# A minibinder against 16S rRNA aminocarboxypropyltransferase

The surface in question belongs to a 16S rRNA aminocarboxypropyltransferase from Sulfolobaceae. It was largely made of loops, bordered by helices bearing leucines and glutamates. An 81-residue binder covered it with an amino-terminal loop and two helices.

Target sequence: MNIYIIDLDQDDPKKCTGKRLIKFGYAKRTRKPLGIVLNPISSIPVSIKDREIILNIGLTVIDSSWNKSDIEFFSKFKNKFSRRLPFLLAGNPINYSKPYKLSSIEAAAASLYIIGEENIAVEILNKVKWGHTFLELNGELLKSYEGKSDSEILQIESDFLREPQ

Starting binder: MGYPQGPGDFDPNKPYDPRFIEFLAAQMRFYARFYRKTERKIKKSGKATKRQEKLLKIIKKIYDALKKEYDKQVKAYLASQ

Structure prediction before any mutation:
């Protein structure tokens, strides 16, 4: 299992959870995308179809502040291996003021959970204090996405987003 | 710092996108649902655990932030009309 971080060196290391994945020994730094690439401008959600590529080649997380210039930059990484995450709820306290954003640790763990690597996903989340909060908030969503195709995940996501209060 | 979310072709730099406004509203509904679900679990068990108390506080903080951003986006959208 290989997790790769494209680190743009834009932020405080304590706020940049991609650097934490490297520090904990779960990820390696890279300049090029390898395997499946988490890119929020992709229209294709990560799914069980990506399992063999993630396990045998890797999962790349782009760790940046996601400002305007980053979006033009991420268009250059958009290819047939680009995936987005389906709808999830933020757990990292750094993002409570912008809860439509996930941390890199949350993004990597969620991708692994969706492809059926729940034990590794939980192990990664256990390295941070908010990890159990993330799992509590997203447990039902992650379980519903786990082992599903990209088209099934899109339907599940659409149903969740349209649910009445 | 983070990984922005939205429906597929979402652009986080578009400050008054109606699709983003709808997405924020959907997040508010899901956090409110989690709040109510947690309250029902507390009522069923008769006592809130420390984790449940912390979770309610977190959900409220996040909901309030979503509402602040939602109100900001709606105001910007109406001002652009």
């Amino acid at each position: 299992m290989n997790i790769y971080i494209i680190d743009l060196d834009q932020d405080d290391p304590k706020k940049c959870t991609g650097k934490r994945l490297i520090k904990f020994g779960y990820a390696k730094r890279t300049r090029k995308p390898l395997g499946i690439v988490l890119n929020p401008i992709s229209s294709i959600p990560v799914s069980i179809k990506d399992r063999e590529i993630i396990l045998n080649i890797g999962l790349t997380v782009i760790d940046s502040s996601w400002n305007k210039s980053d979006i033009e930059f991420f268009s250059k990484f958009k290819n047939k291996f680009s995936r987005r995450l389906p709808f999830l709820l933020a757990g990292n306290p750094i993002n409570y003021s912008k809860p439509y954003k996930l941390s890199s640790i949350e993004a990597a763990a969620a991708s692994l959970y969706i492809i059926g690597e729940e034990n590794i996903a939980v192990e990664i989340l256990n390295k941070v204090k908010w990890g159990h909060t993330f799992l509590e908030l997203n447990g039902e969503l992650l379980k519903s996405y786990e082992g599903k195709s990209d088209s099934e995940i899109l339907q599940i996501e659409s149903d969740f987003l349209r649910e009445p209060q | 710092m983070g990984y922005p979310q939205g429906p597929g072709d979402f652009d986080p730099n578009k400050p008054y996108d109606p699709r983003f406004i709808e997405f924020l509203a959907a997040q508010m509904r899901f956090y409110a649902r989690f709040y109510r679900k947690t309250e029902r679990k507390i009522k069923k068990s008769g006592k809130a655990t420390k984790r449940q108390e912390k979770l309610l506080k977190i959900i409220k903080k996040i909901y309030d932030a979503l509402k602040k951003e939602y109100d900001k986006q709606v105001k910007a959208y109406l001002a652009s009309q």

All structures here were computed rather than measured, so every effect on binding is a prediction. Each mutant was built on the best design so far and compared with it, and its edits stayed only where I say so.

## The helical face and its neighbours

With M1Y+F20W+Y31W, predicted affinity fell sharply. The binder's Met1 had rested against the target's Lys15, Phe20 against its Tyr100, and Tyr31 against its Leu89 and Leu137, with a hydrogen bond to the Ala90 backbone. The mutant could not be placed reliably, so any crowding by the larger rings is conjecture.

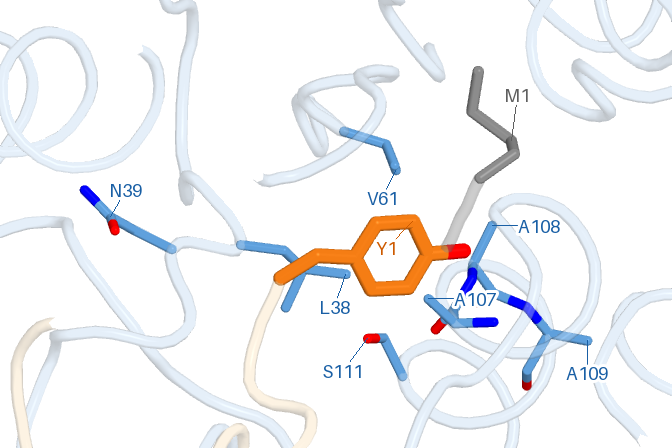
M1Y overlaid on the earlier pose near target Leu38, Asn39 and Ala107, with the old side chain gray, the new one orange and target residues blue. These views use one predicted model apiece and draw its polar contacts as dashes; the text goes by what most predictions agree on, which may be fewer bonds.

Introducing R33K+L66Y greatly decreased predicted affinity too. The binder's Arg33 had formed a salt bridge with the target's Glu163, and Leu66 had lain against its Pro99. Lysine keeps the charge with less reach, and tyrosine needs more room, but without a trustworthy pose I could blame neither.

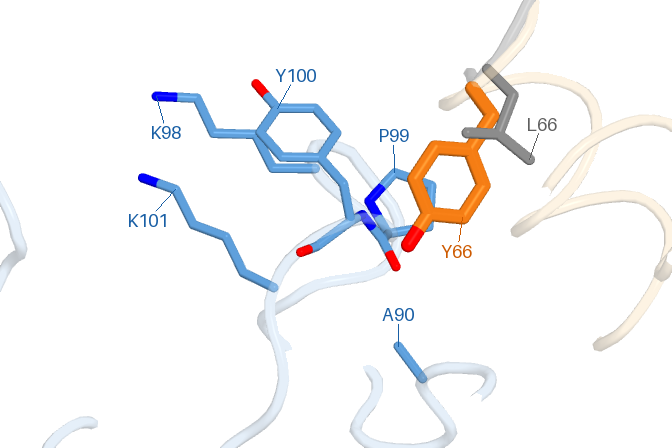
L66Y overlaid on the earlier pose, with target Ala90, Pro99 and Tyr100.

For F23Y+F34V, modelled binding improved. The binder's new Tyr23 kept the ring contact with the target's Phe87 and also reached its Leu161. The smaller Val34 gave up target Leu89 but held Leu137. Although binder Arg51 lost its salt bridge to target Glu136, the altered nonpolar packing may have compensated. Both edits were carried forward.

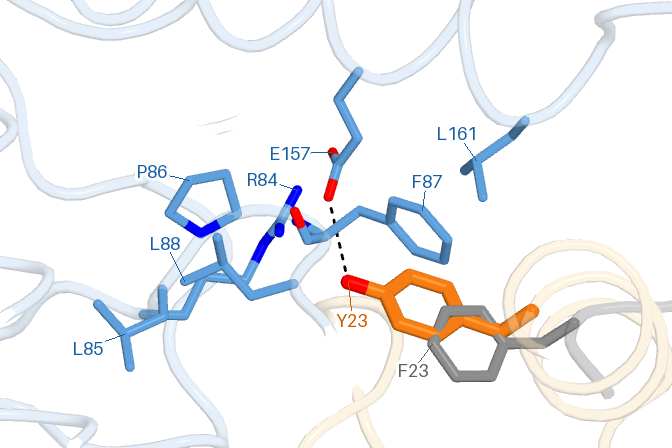
F23Y with target Phe87, Glu157 and Leu161.

The R33F+I62T+A65V mutant was expected to lose a great deal of affinity. Phenylalanine could not replace the salt bridges from binder Arg33 to the target's Glu140 and Glu163. Binder position 62 traded target Tyr96 for Pro99, Val65 spread from Pro99 onto Tyr96 and Ser97, and the pose shifted. The missing charge was a plausible cause, though not isolated.

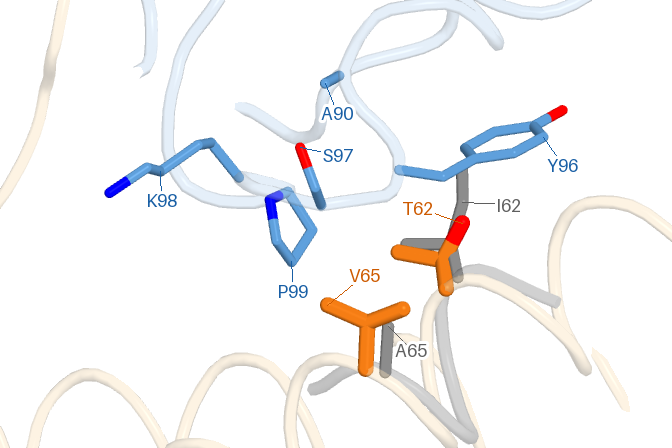
A65V and I62T with target Tyr96, Ser97 and Pro99.

## Along the target's central loop

Then came Y3L+I62R, and predicted affinity worsened. The binder's Tyr3 had nestled among the target's Leu38, Pro40, Leu85, Leu102 and Ala107, hydrogen-bonding to the backbones of Leu85 and Leu102. Leucine kept no lasting contact there. Binder Arg62 exchanged packing on target Tyr96 for hydrogen bonds to the Ala90 and Gly91 backbones, which apparently could not repay the vacated pocket.

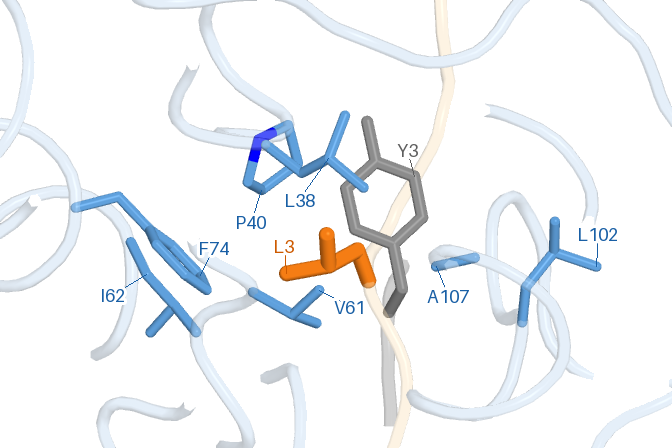
Y3L with target Leu38, Pro40, Leu102 and Ala107.

After P7Q+Y31D, computed affinity dropped steeply. The binder's Pro7 had only grazed the target's Arg84, and glutamine found no stable partner. Asp31 lost the tyrosine's hydrogen bond to target Ala90 and scarcely reached Leu89 and Leu137. A short, charged side chain suits leucines poorly, so I suspect this edit mattered more.

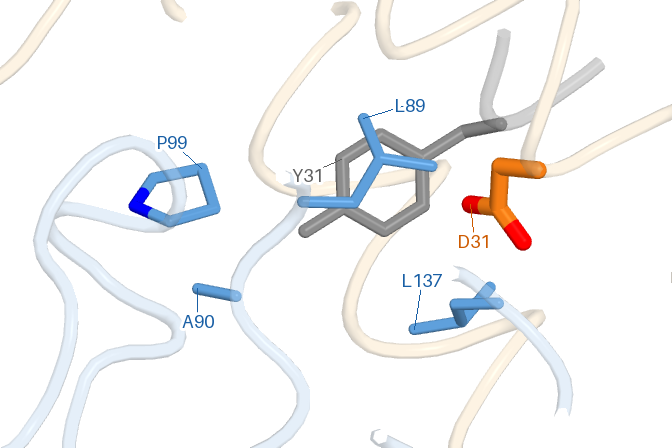
Y31D with target Leu89, Ala90 and Leu137.

Introducing Q5N+Y31F also cut predicted affinity heavily. The shorter Asn5 lost the binder's hydrogen bond to the target's Pro86 backbone and its packing on Leu102. Phe31, lacking the hydroxyl that could bond to target Ala90, lay against Phe87 in a different pose. These polar contacts may have helped position the binder.

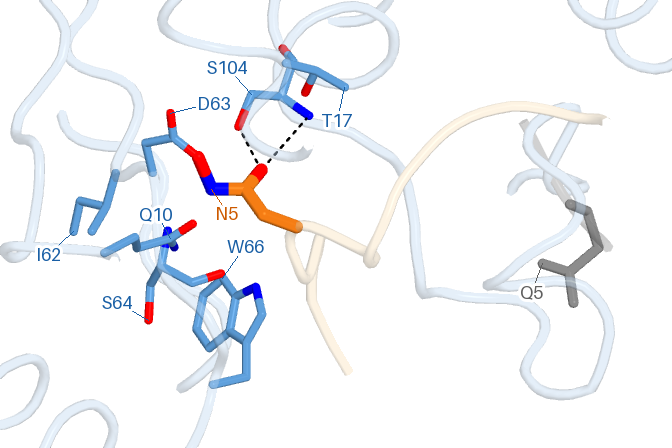
Q5N with the old binder overlaid on the new pose, near target Asp63, Ser64 and Trp66.

With L55R+L66E, modelled binding deteriorated badly. The binder's Leu55 had leaned on the target's Glu136 and Leu137, and Leu66 on its Pro99. Putting charges into these packing positions was probably costly, but no dependable pose emerged to show how.

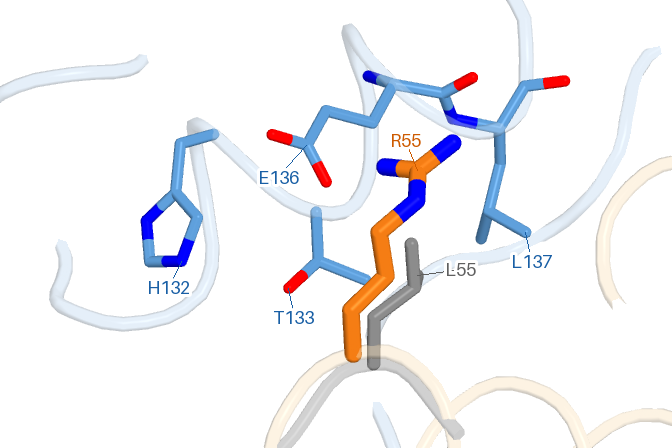
L55R overlaid on the earlier pose, with target His132, Glu136 and Leu137.

The Y31W+R33N mutant was likewise expected to lose much affinity, and its placement was uncertain. Tryptophan lacks the hydroxyl with which binder Tyr31 could reach the target's Ala90 backbone, and neutral asparagine cannot form salt bridges with its Glu140 and Glu163. Either loss could have contributed.

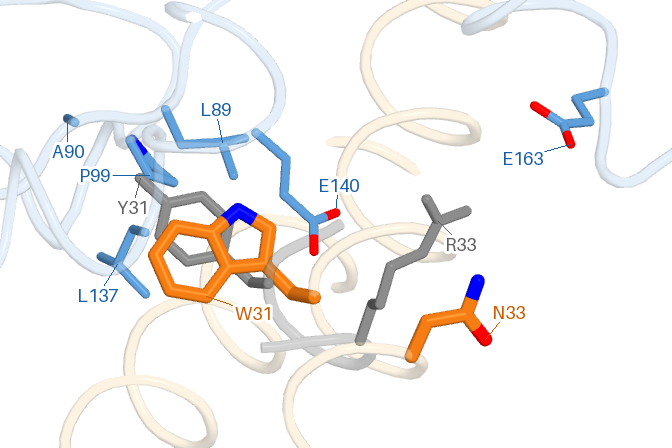
Y31W and R33N with target Leu89, Ala90, Glu140 and Glu163.

## The binder's amino-terminal loop

Next was G2V+E69Y, and predicted affinity was about maintained. Where the binder's Gly2 had merely brushed the surface, valine packed against the target's Trp66 and hydrogen-bonded to it through its own backbone. Binder Tyr69 firmed up a faint contact with target Tyr100. The added contacts brought no clear benefit, and the edits were left behind.

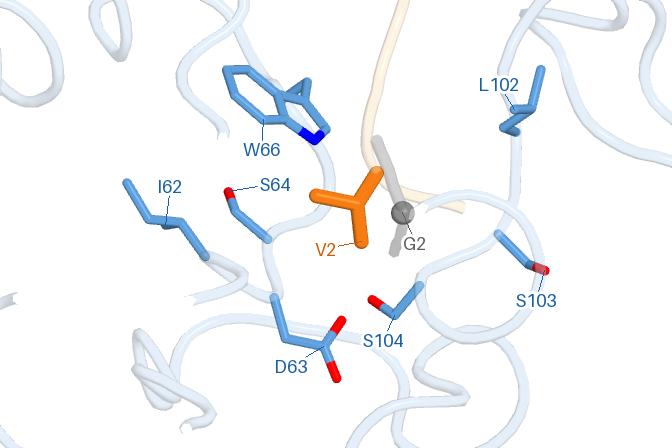
G2V with target Ser64, Trp66 and Leu102.

Following P12V+F20M, computed affinity decreased greatly. Binder position 12 had no lasting contact before or after, and Met20 still met the target's Tyr100, so the direct contacts explained little. Elsewhere, binder Leu24 let go of target Tyr100, and binder Gln27 moved its hydrogen bond from the target's Leu88 backbone to that of Pro99, suggesting an indirect disturbance.

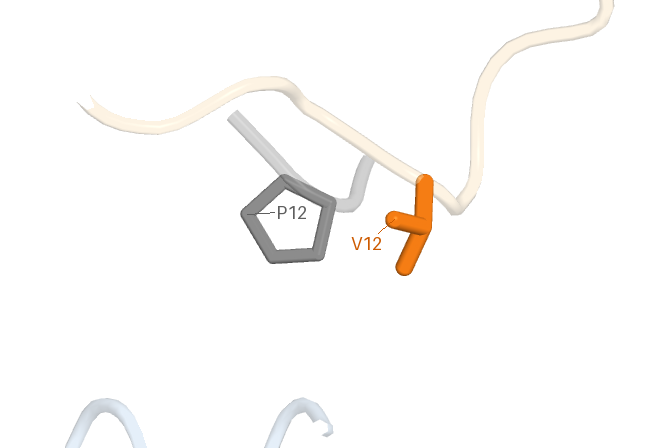
P12V with the old binder overlaid on the new pose and no target residue near enough to draw.

Introducing Q5Y+L24I left predicted affinity essentially unchanged. Binder position 5 gave up the target's Pro86 and Leu102, and its new ring lay against Arg84, Phe87, Glu157 and Leu161. Binder Ile24 lost the leucine's contact with target Tyr100. New packing may have balanced the losses, and neither edit was kept.

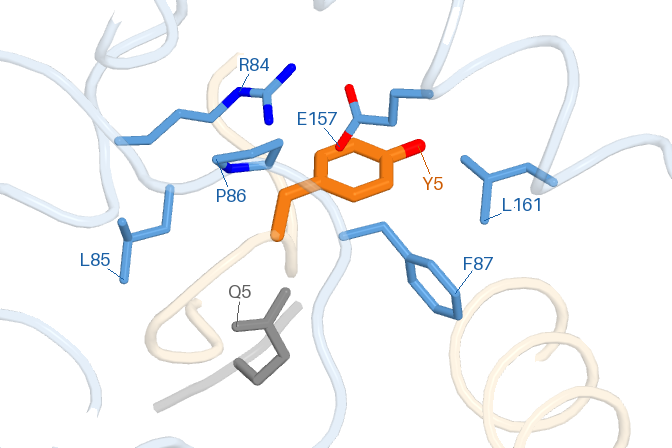
Q5Y with the old binder overlaid on the new pose, near target Arg84, Phe87 and Leu161.

For P4I+D9N, modelled binding improved. The binder's Pro4 had touched the target's Pro40 and Trp66, whereas isoleucine lay against Trp66, Tyr100 and Lys101. Binder Asp9 had hardly engaged the target, but asparagine hydrogen-bonded to its Lys78 and paired backbone to backbone with its Ile41. Together they seemed to fasten the loop better, and both were carried forward.

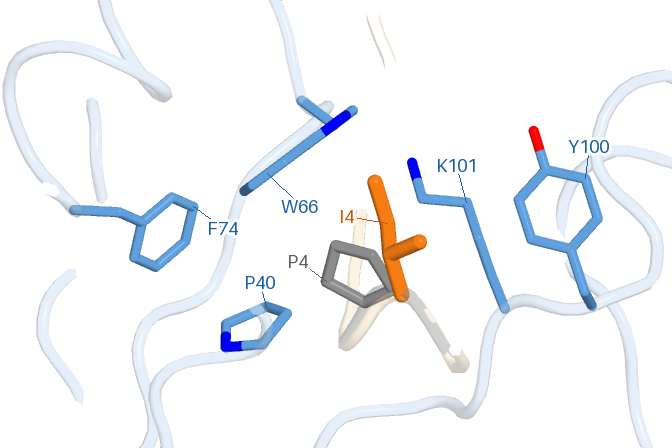
P4I with target Pro40, Trp66, Tyr100 and Lys101.

## The aromatic patches and their polar edges

The F30V+K54R mutant was expected to lose affinity. The binder's Phe30 had sat among the target's Phe87, Leu89, Leu141 and Phe160, and valine no longer reached Leu141. Nearby, binder Arg33 lost its salt bridge to target Glu140. Binder position 54 went from skimming target Lys129 to no stable contact, so an underfilled hydrophobic patch seemed the likelier cause.

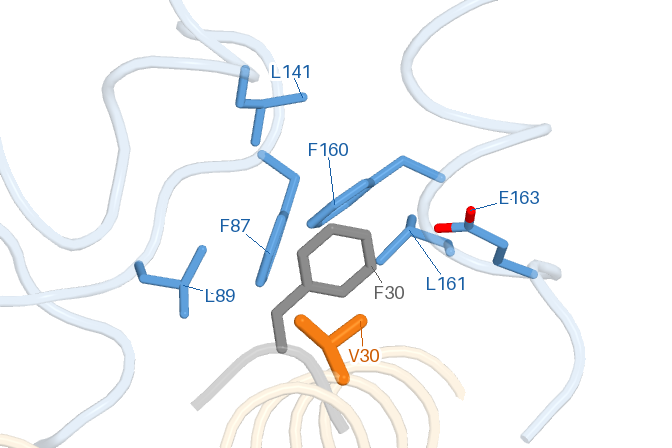
F30V with target Phe87, Leu89, Leu141 and Phe160.

Then came I4Q+I62M, with predicted affinity about maintained. The binder's Gln4 kept the target's Trp66 and Tyr100 and exchanged Lys101 for Pro40, while Met62 moved from target Pro93 to Pro99. These looked like even trades by flexible side chains, and neither was retained.

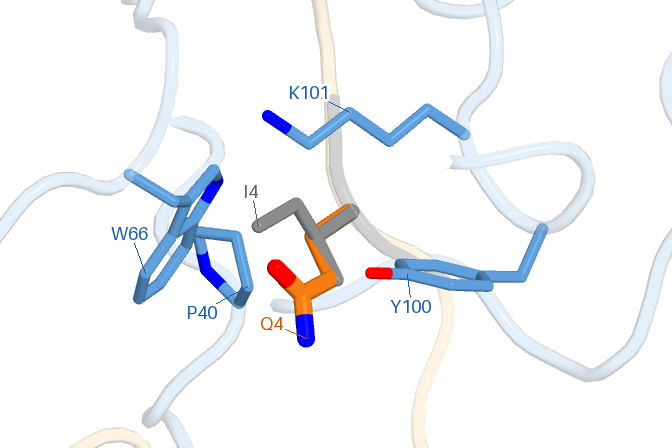
I4Q with target Pro40, Trp66 and Tyr100.

With M1E+F30W+I62H, computed affinity increased. The binder's Met1 had been only loosely engaged, but glutamate formed salt bridges with the target's Lys15 and Lys101, and its backbone bonded to Asp63 and Ser64. Binder Trp30 kept the phenylalanine's partners, added target Glu140 and hydrogen-bonded to the Phe160 backbone. Binder His62 left target Pro93 for Ala90 and Ile94, bonding to the backbones of Asn92 and Pro99. Binder Arg33 lost target Glu163, while binder Lys37 gained Glu140. Each edit added polar contacts, so none could take sole credit, and all were carried forward.

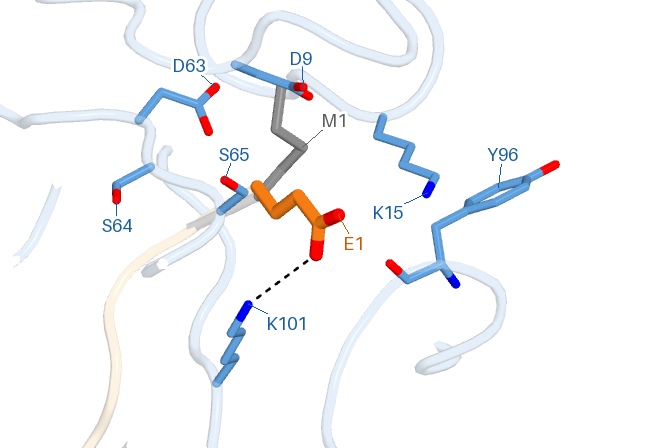
M1E with target Lys15, Asp63, Ser64 and Lys101.

Introducing I4T+Y23V decreased predicted affinity. The binder's Thr4 kept the isoleucine's target partners, but Val23 scarcely reached the target's Phe87 and Leu161, which the tyrosine had covered. Binder His62 also lost its hydrogen bond to target Pro99. The missing ring was the more evident explanation, though it was not tested alone.

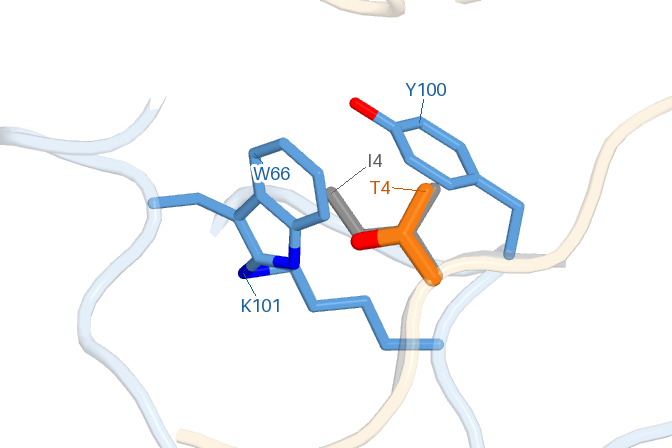
I4T with target Trp66, Tyr100 and Lys101.

## What this target wants

The best design overall carried M1E+P4I+D9N+F23Y+F30W+F34V+I62H. It was predicted to bind far better than the starting design, with a confidently modelled interface.

Final binder: EGYIQGPGNFDPNKPYDPRFIEYLAAQMRWYARVYRKTERKIKKSGKATKRQEKLLKIIKKHYDALKKEYDKQVKAYLASQ

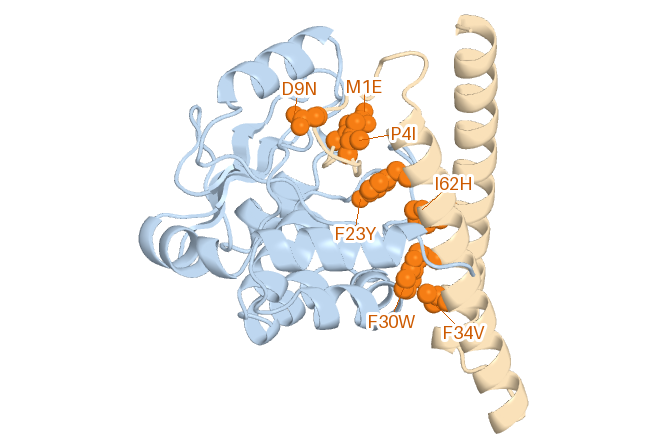
The final complex, with the target pale blue, the binder pale orange and side chains that differ from the start as orange spheres.

Because edits always came in groups, the lessons for single positions are inferences. In the binder's loop, the predictions favored glutamate at position 1 beside the target's Lys15 and Lys101, tyrosine at 3 in the pocket by its Leu38 and Leu102, isoleucine or glutamine at 4 against its Trp66, and asparagine at 9 near its Lys78.

On the binder's helices, they favored large aromatics at 23 and 30 over the target's Phe87, Phe160 and Leu161, while valine sufficed at 34. They also favored side chains that both pack and hydrogen-bond to the target's backbone, namely Tyr31 and His62, and arginine at 33 facing the target's Glu140.

The predictions argued against shrinking the binder's rings at 3, 23 or 30, and against charges at 55 and 66. Every mutant that replaced binder Phe20, Tyr31, Arg33 or Leu66 was predicted to bind far worse, so those are best left alone.